User: An antibody against POP7, a subunit of yeast ribonucleases P and MRP, faces a largely helical site where nonpolar side chains lie among acids and bases. How can it cover the greasy parts without stranding a charge away from water?

The target: MALKKNTHNKSTKRVTKHPSLKTLTHKQIHTTIFVKSTTPYVSALKRINKFLDSVHKQGSSYVAVLGMGKAVEKTLALGCHFQDQKNKKIEVYTKTIEVLDEVITEGQADIDMESDVEDDDKETQLKKRAVSGVELRIYV

The starting Fv, with each chain numbered sequentially: VH: QVQLVQSGAEVKKPGASVKVSCKAFGYTFTRHFIHWVRQAPGQGLEWVGWILPGLDITNYAQKFQGRVTMTRDTSISTAYMELSRLRSDDTAVYYCARYDVGLDALDIWGQGTMVTVSS VL: DIQMTQSPSSVSASVGDRVTIACRASESINSDLNWYQQRPGKAPQLLIYAASSLQSGVPSRFSGSGSGTDFTLTINSLQPEDFATYYCQQHYTLERTFGGGTKLEIK

In silico complex, binder last:
Amino acid sequence: MALKKNTHNKSTKRVTKHPSLKTLTHKQIHTTIFVKSTTPYVSALKRINKFLDSVHKQGSSYVAVLGMGKAVEKTLALGCHFQDQKNKKIEVYTKTIEVLDEVITEGQADIDMESDVEDDDKETQLKKRAVSGVELRIYV
Amino acid sequence: QVQLVQSGAEVKKPGASVKVSCKAFGYTFTRHFIHWVRQAPGQGLEWVGWILPGLDITNYAQKFQGRVTMTRDTSISTAYMELSRLRSDDTAVYYCARYDVGLDALDIWGQGTMVTVSS
Amino acid sequence: DIQMTQSPSSVSASVGDRVTIACRASESINSDLNWYQQRPGKAPQLLIYAASSLQSGVPSRFSGSGSGTDFTLTINSLQPEDFATYYCQQHYTLERTFGGGTKLEIK
Repeated sequence: MALKKNTHNKSTKRVTKHPSLKTLTHKQIHTTIFVKSTTPYVSALKRINKFLDSVHKQGSSYVAVLGMGKAVEKTLALGCHFQDQKNKKIEVYTKTIEVLDEVITEGQADIDMESDVEDDDKETQLKKRAVSGVELRIYV
Repeated sequence: QVQLVQSGAEVKKPGASVKVSCKAFGYTFTRHFIHWVRQAPGQGLEWVGWILPGLDITNYAQKFQGRVTMTRDTSISTAYMELSRLRSDDTAVYYCARYDVGLDALDIWGQGTMVTVSS
Repeated sequence: DIQMTQSPSSVSASVGDRVTIACRASESINSDLNWYQQRPGKAPQLLIYAASSLQSGVPSRFSGSGSGTDFTLTINSLQPEDFATYYCQQHYTLERTFGGGTKLEIK
């Protein structure tokens, strides 16, 4: 399956913490791992192994690993590791997720990149954008 | 030692297809992305796409979408890039390179395969 | 699509000189920048990753710096074997893009 890069995201100054429109169930919270581009590969391996050890207690047969944007390659590499080294069944699904960015806008009169509105509150906007990613399912 | 060894030079006519091979040695082929990068004579480097052999997943640069196909044969640790409907501006050296996810970089490169497209 | 602009396109320098090569991204790429060295007739080789980290086996006279949009590669005490073309490459997006290259010529 070919992954398509189609983001026209300009440099967003702020990033949301958990880019998901869907509320996770209690079961999903304990069986789902988000991988960010900054997540060390070895740390992700350790966390996946820990979740795999307890996933049956959560009533699930798999751990879900979500990687969005530039985390896609790392997430897929984790999939290869568990398929090849741990002999796990792996499923990969492509996803598009809307995220909410908190964009802090600095005033135009402040060409030096800082907006000093009265009370010094910067103008904050919430913007939706679509982010492509993968869901990796690692079965016990 | 870790290395990538590519197939030999090719001369093709416009409209034909070419398939370049890249055989991996000294590492677990299925666990690393293989990227393809080309270089026209006297020009810079241009990314073509990647394949992840272990999962058989590909990603192509938009410019090549519809003309490039990347495949692999895991039994012989070999990746392939096929480029169809060749035209004269496809003349280039085609490199395969291993992506190291820990470095986020192309750490091992093949020797390159010259593809010449001329009438 | 992130454009990578290198400057200068070529530079002449003498053995022992300090050379600085610039790479500018059309938008912020944080520190997701690699440098490759390509000697004439050879495949590229990884030199620096993550903007400033030296690949194993790369001499300490090479250094990289920068983040955001502006990056530099510095060669201290230029050696004859440093005669090559240098490419920056961003990996902030899935579609990689390379700079146009800087050819380093020894006087």

Expert: At the start, heavy CDR-H2 covers target Leu76 and Cys80, while light Asp32 and Arg96 form salt bridges with target Lys70 and Glu73, respectively. All structures and binding changes here come from a model's assessment of each predicted interface, not from measurement.

User: What does heavy L55F do in CDR-H2?

Expert: Heavy Leu55 touches target Leu76, Cys80 and Ile90. With phenylalanine, the design is predicted to bind more tightly and becomes the current lead. The ring spans target Gly79, Cys80, Gln83, Ile90 and Val92, probably fitting this mostly nonpolar patch between helix and strand better than leucine does.

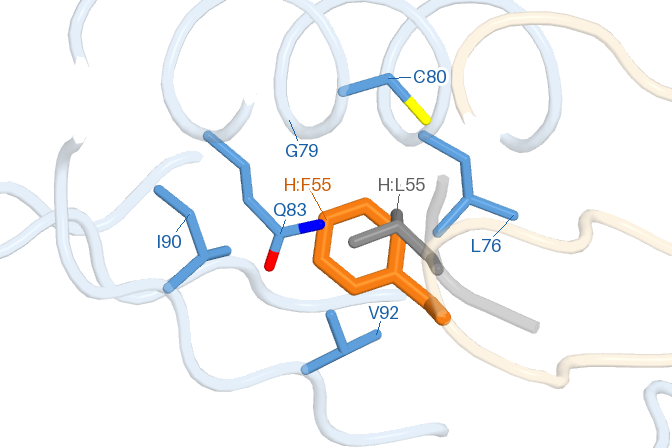
Heavy L55F near target Cys80, Ile90 and Val92, with the old side chain gray, the new one orange and target residues blue. The close-ups each come from a single predicted structure, whose polar contacts are dashed; the text follows the consensus of the predictions, so the two can differ.

User: And heavy R31L, in CDR-H1?

Expert: The arginine lies against target Asp84 and Gln85. The swap slightly outperforms the current lead in silico and is kept. Leucine holds both contacts and adds target Cys80, suggesting that nonpolar surface serves here at least as well as a positive charge.

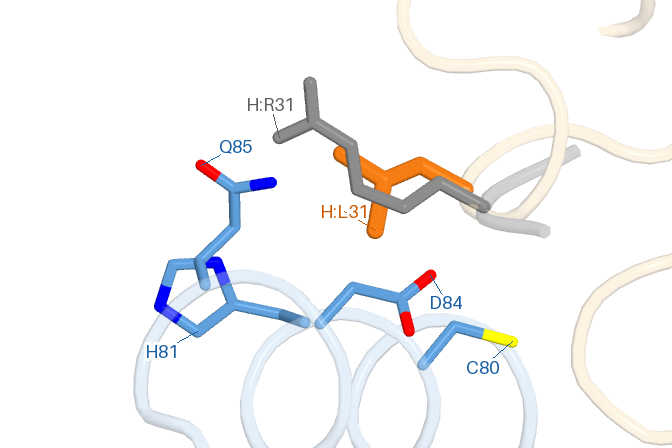
Heavy R31L with target Cys80, Asp84 and Gln85.

User: What about light T93Y, in CDR-L3?

Expert: Light Thr93 has no lasting target contact. Predicted binding is about the same, so the current lead stands. Tyrosine hydrogen-bonds to target Arg14, but the antibody repositions and heavy Leu31 leaves target Asp84, so gains and losses may cancel.

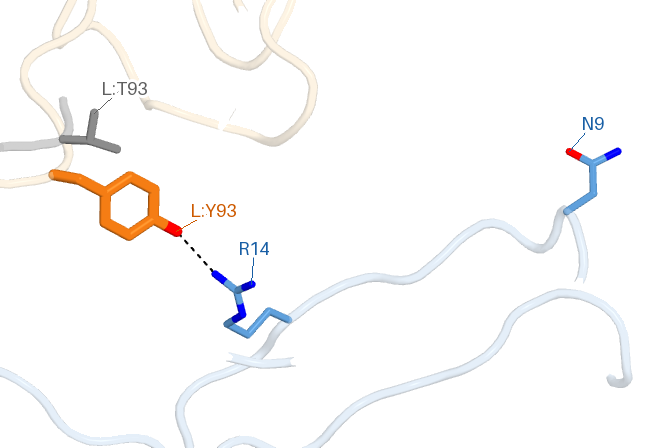
Light T93Y with target Asn9 and Arg14.

User: Suppose one step combines heavy F33L, heavy F55L and light Y92G.

Expert: Heavy Phe33, in CDR-H1, contacts target Glu73 and Leu76, heavy Phe55 covers the patch around target Cys80, and light Tyr92, in CDR-L3, rests against target Lys70. The combination is predicted to bind more weakly and is dropped. In an altered pose, heavy Leu33 keeps only Glu73, heavy Leu55 only Cys80 and Ile90, and light Gly92 merely grazes Lys70. Lost packing is the likely cause, though no single swap can be blamed.

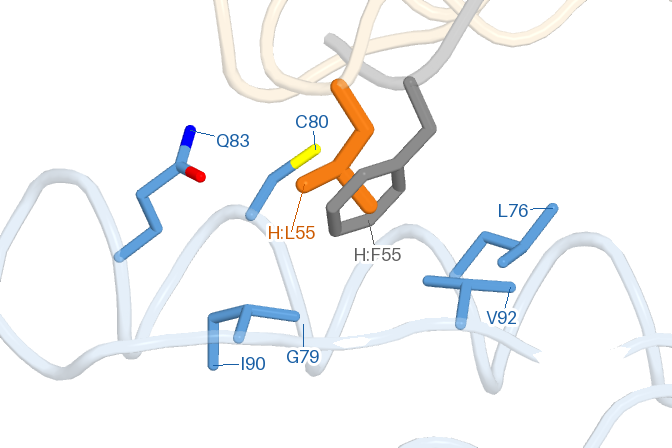
Heavy F55L with target Cys80, Gln83, Ile90 and Val92.

User: How do heavy T30H, F55L and T58E fare together?

Expert: Heavy Thr30, in CDR-H1, hydrogen-bonds to target Asp84, Phe55 fills its patch, and Thr58, in CDR-H2, brushes the target's N-terminus. This set underperforms in silico and is discarded. The antibody resettles, with heavy His30 still bonded to Asp84, Glu58 lacking a partner and Leu55 reaching only target Leu76 and Cys80. Returning to leucine plausibly contributes, given the first step, but the other swaps may matter too.

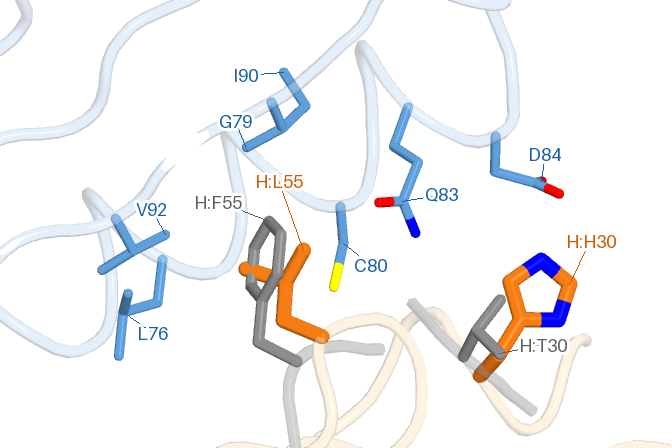
Heavy F55L and T30H with target Leu76, Cys80 and Asp84.

User: What happens with heavy T30K?

Expert: This replaces the hydroxyl that bonds to target Asp84. The variant is level with the current lead in silico, and threonine stays. The pose changes, and lysine lies against Asp84 without forming a salt bridge, which may be why the opposite charges bring no benefit.

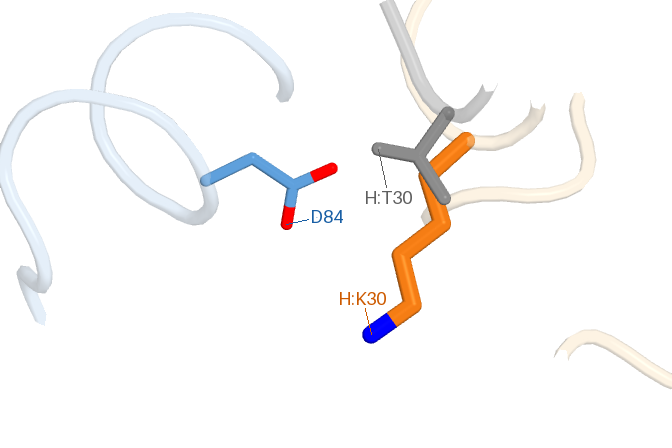
Heavy T30K with target Asp84.

User: And heavy V101D, in CDR-H3?

Expert: Heavy Val101 nestles against target Tyr41, Lys74 and Ala77. The aspartate version is predicted to bind more weakly, so valine remains. Aspartate only skims Ala77 and does not pair with Lys74. It probably sacrifices nonpolar contact while offering a charge that is costly to pull from water.

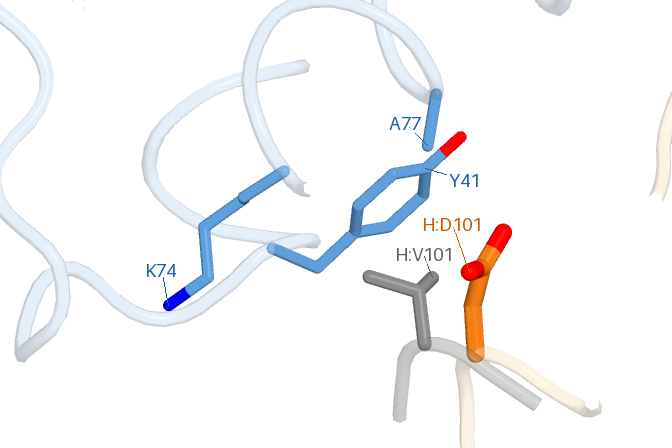
Heavy V101D with target Tyr41, Lys74 and Ala77.

User: How does heavy F55I compare?

Expert: The ring stretches from target Gly79 and Cys80 to Ile90 and Val92. Predicted binding hardly changes, and phenylalanine is retained. Isoleucine contacts target Leu76, Cys80 and Ile90, and its backbone hydrogen-bonds to target Lys5. Elsewhere, some helix contacts give way to others near the target's N-terminus. These may compensate, so an aromatic ring does not appear essential.

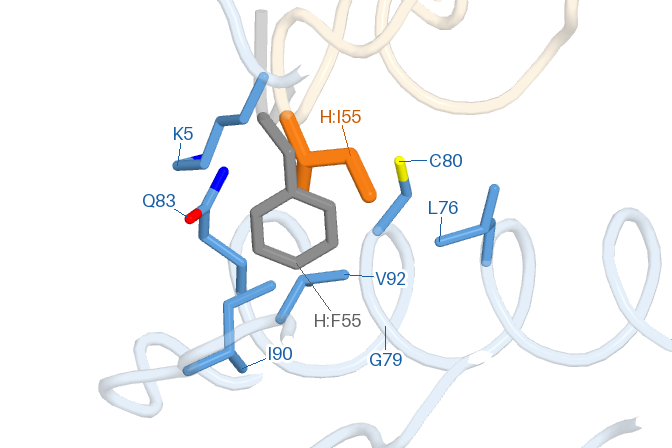
Heavy F55I with target Lys5, Leu76, Cys80 and Ile90.

User: What of a step joining heavy Y99F, heavy G102D and light Y92S?

Expert: In CDR-H3, heavy Tyr99 just reaches target Glu73 and Gly102 has no stable partner, while light Tyr92 leans on target Lys70. Together the swaps outperform the current lead in silico, and all are carried forward.

With the antibody reseated, heavy Asp102 forms a salt bridge with target Lys74, hydrogen-bonds to the backbone of target Tyr41, and fits against that residue and Pro40. Heavy Phe99 meets Glu73, whereas light Ser92 scarcely reaches Lys70. The well-partnered carboxylate is an appealing explanation, but its contribution is not isolated.

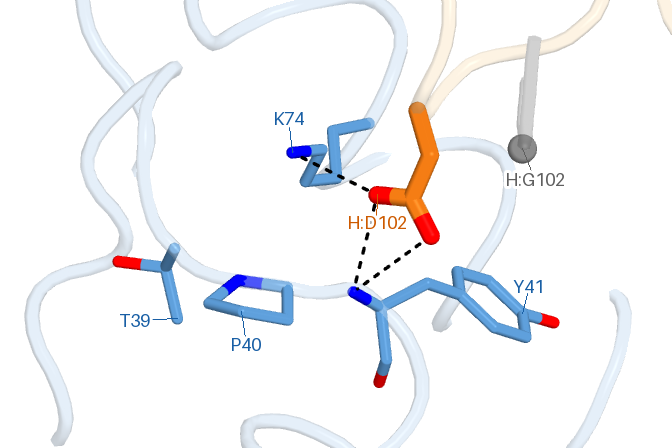
Heavy G102D with target Pro40, Tyr41 and Lys74.

User: What does light R96Y do in CDR-L3?

Expert: Light Arg96 makes a salt bridge with target Glu73. The variant is predicted to bind far more weakly and is rejected. Tyrosine touches and hydrogen-bonds to Glu73, but a neutral hydroxyl is probably a poor substitute for a countercharge. The antibody also moves, breaking the bond from heavy Asp102 to the target Tyr41 backbone.

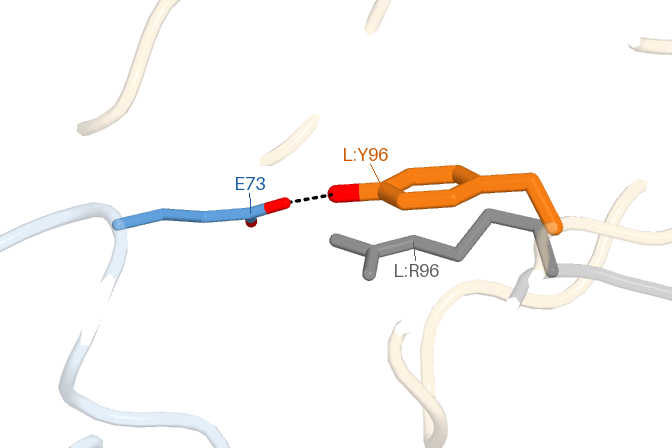
Light R96Y with target Glu73.

User: And heavy F99K?

Expert: Heavy Phe99 sits against target Glu73. Slightly tighter binding is predicted, making this the current lead. Lysine forms its own salt bridge to Glu73 and likely complements the acid better than a neutral ring. As the pose adjusts, heavy Phe33 loses target Leu76, perhaps limiting the gain.

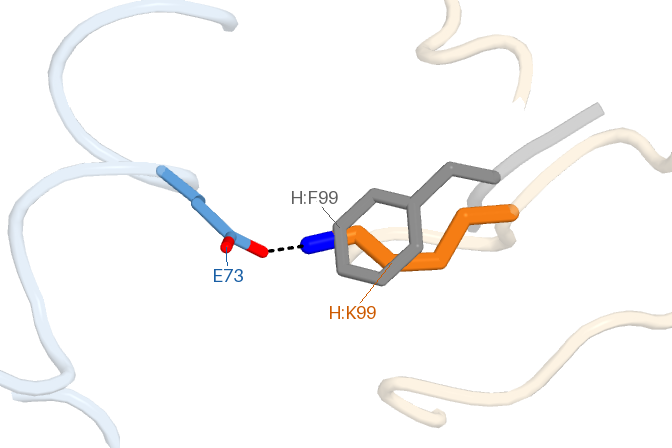
Heavy F99K with target Glu73.

User: How about heavy D104H, also in CDR-H3?

Expert: Heavy Asp104 lies near target Glu73, acid beside acid. The swap makes little difference in silico and is not adopted. Histidine removes that pairing and touches target Ser37, hydrogen-bonding to its backbone. Perhaps heavy Lys99 and light Arg96 already offset the repulsion, leaving little to relieve.

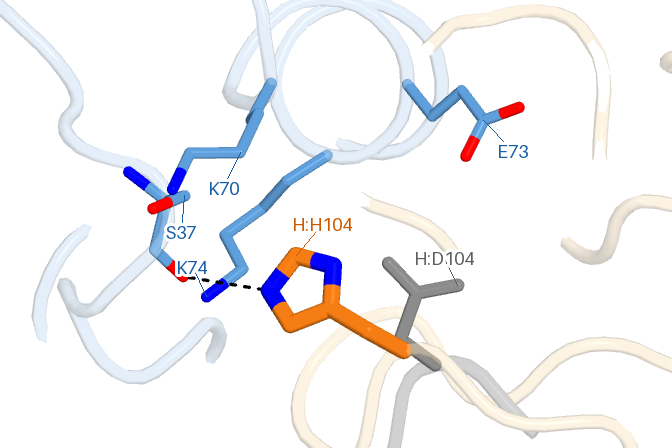
Heavy D104H with target Ser37 and Glu73.

User: What comes of heavy N59Y, in CDR-H2?

Expert: Heavy Asn59 makes no consistent contact with the target. The variant is predicted to bind about as tightly, so the current lead holds. Tyrosine finds no partner either, and its extra bulk apparently goes unused.

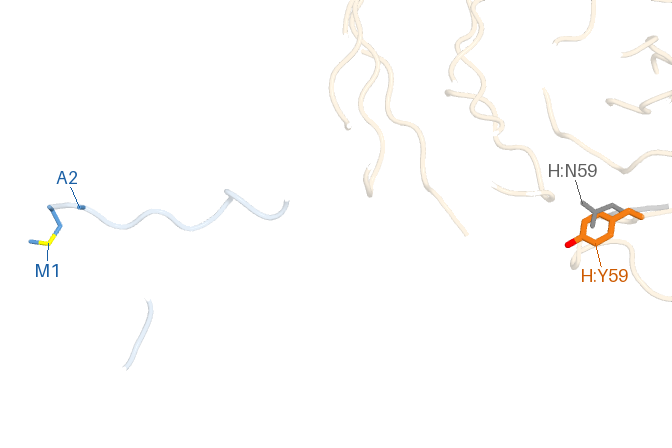
Heavy N59Y with target Met1 and Ala2.

User: And next door, heavy T58D?

Expert: In the current lead, heavy Thr58 has no persistent target contact. The computed result is essentially a tie, and threonine stays. Aspartate touches target Met1 and hydrogen-bonds to its backbone, but chain ends are often mobile, so holding one may be worth little.

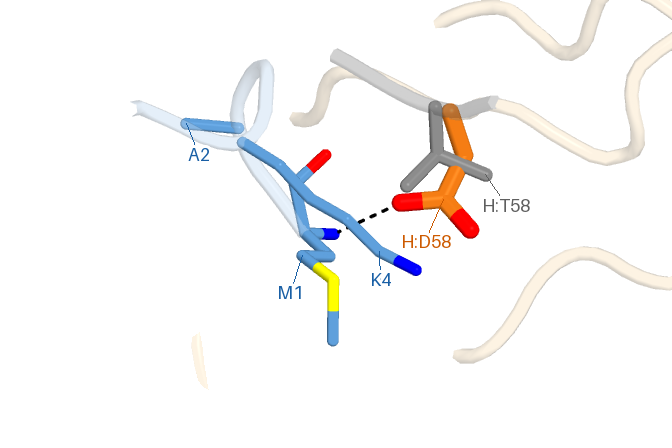
Heavy T58D with target Met1, Ala2 and Lys4.

User: What about heavy L103K, in CDR-H3?

Expert: Heavy Leu103 does not steadily engage the target. In silico, the swap outperforms the current lead by a slight margin and is kept. Lysine does not engage it either, while heavy Thr30 gains packing against target Asp84 and heavy Ile57 loses target Leu76. The contacts do not clearly explain the gain.

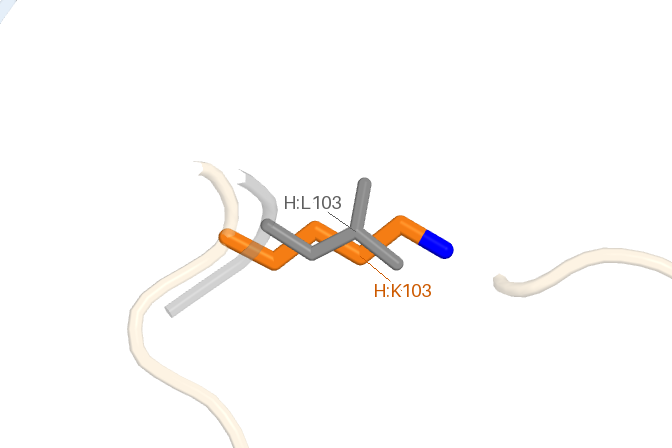
Heavy L103K, with no target residue near enough to draw.

User: How does light R96Y behave in this background?

Expert: Light Arg96 still pairs with target Glu73, now alongside heavy Lys99. The design is predicted to bind more weakly, and arginine stays. Tyrosine again trades the salt bridge for a hydrogen bond and packing, while heavy Asp102 loses packing against target Pro40 and Tyr41. The penalty is smaller than before, possibly because Lys99 supplies another countercharge.

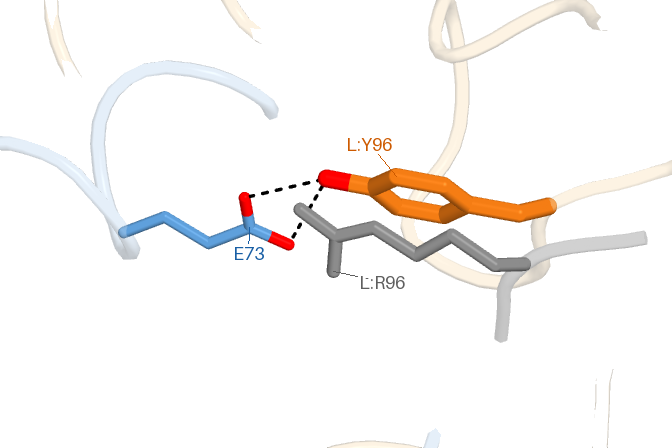
Light R96Y beside target Glu73.

User: And heavy F55E?

Expert: Heavy Phe55 now covers target Leu76, Gly79, Cys80, Gln83, Ile90 and Val92. Glutamate underperforms in silico and is set aside. It retains only Cys80 and Ile90, and a carboxylate probably suits this greasy surface poorly. A new salt bridge from heavy Asp56 to target Lys5 does not make up the difference.

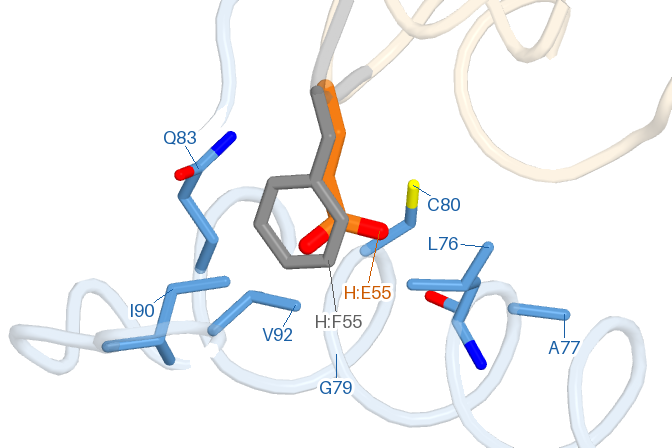
Heavy F55E with target Leu76, Cys80, Ile90 and Val92.

User: Which design comes out best overall?

Expert: The one carrying heavy R31L, L55F, Y99K, G102D and L103K with light Y92S. It is predicted to bind far more tightly than the start, and its interface is modelled with confidence.

Its sequence: VH: QVQLVQSGAEVKKPGASVKVSCKAFGYTFTLHFIHWVRQAPGQGLEWVGWILPGFDITNYAQKFQGRVTMTRDTSISTAYMELSRLRSDDTAVYYCARKDVDKDALDIWGQGTMVTVSS VL: DIQMTQSPSSVSASVGDRVTIACRASESINSDLNWYQQRPGKAPQLLIYAASSLQSGVPSRFSGSGSGTDFTLTINSLQPEDFATYYCQQHSTLERTFGGGTKLEIK

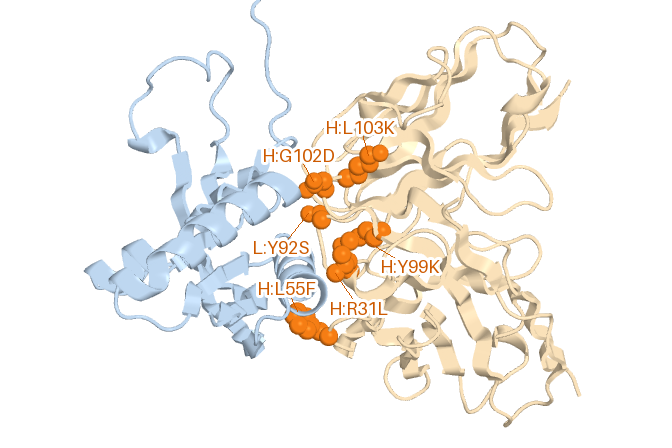
The final complex, with the target pale blue, the binder pale orange and side chains that differ from the start as orange spheres.

User: So what does this target want from a binder?

Expert: The predictions favor nonpolar cover around target Leu76, Cys80, Ile90 and Val92. Heavy position 55 supplies it with phenylalanine, or comparably with isoleucine, supported by heavy Leu52 and Leu31. Heavy Val101 adds nonpolar contact at target Tyr41.

They also favor well-placed countercharges. Target Glu73 takes light Arg96, with a slight further benefit from heavy Lys99. Target Lys70 pairs with light Asp32 and target Lys74 with heavy Asp102, although neither aspartate is tested alone. Hydrogen bonds from heavy Thr30, Trp50 and the Gly54 backbone reach target Asp84, Glu73 and Gln83, respectively.

The predictions argue against acids at heavy 55 or 101, tyrosine in place of light Arg96, and shrinking several interface aromatics at once. Extra contacts with the target's N-terminal stretch bring no clear computed gain.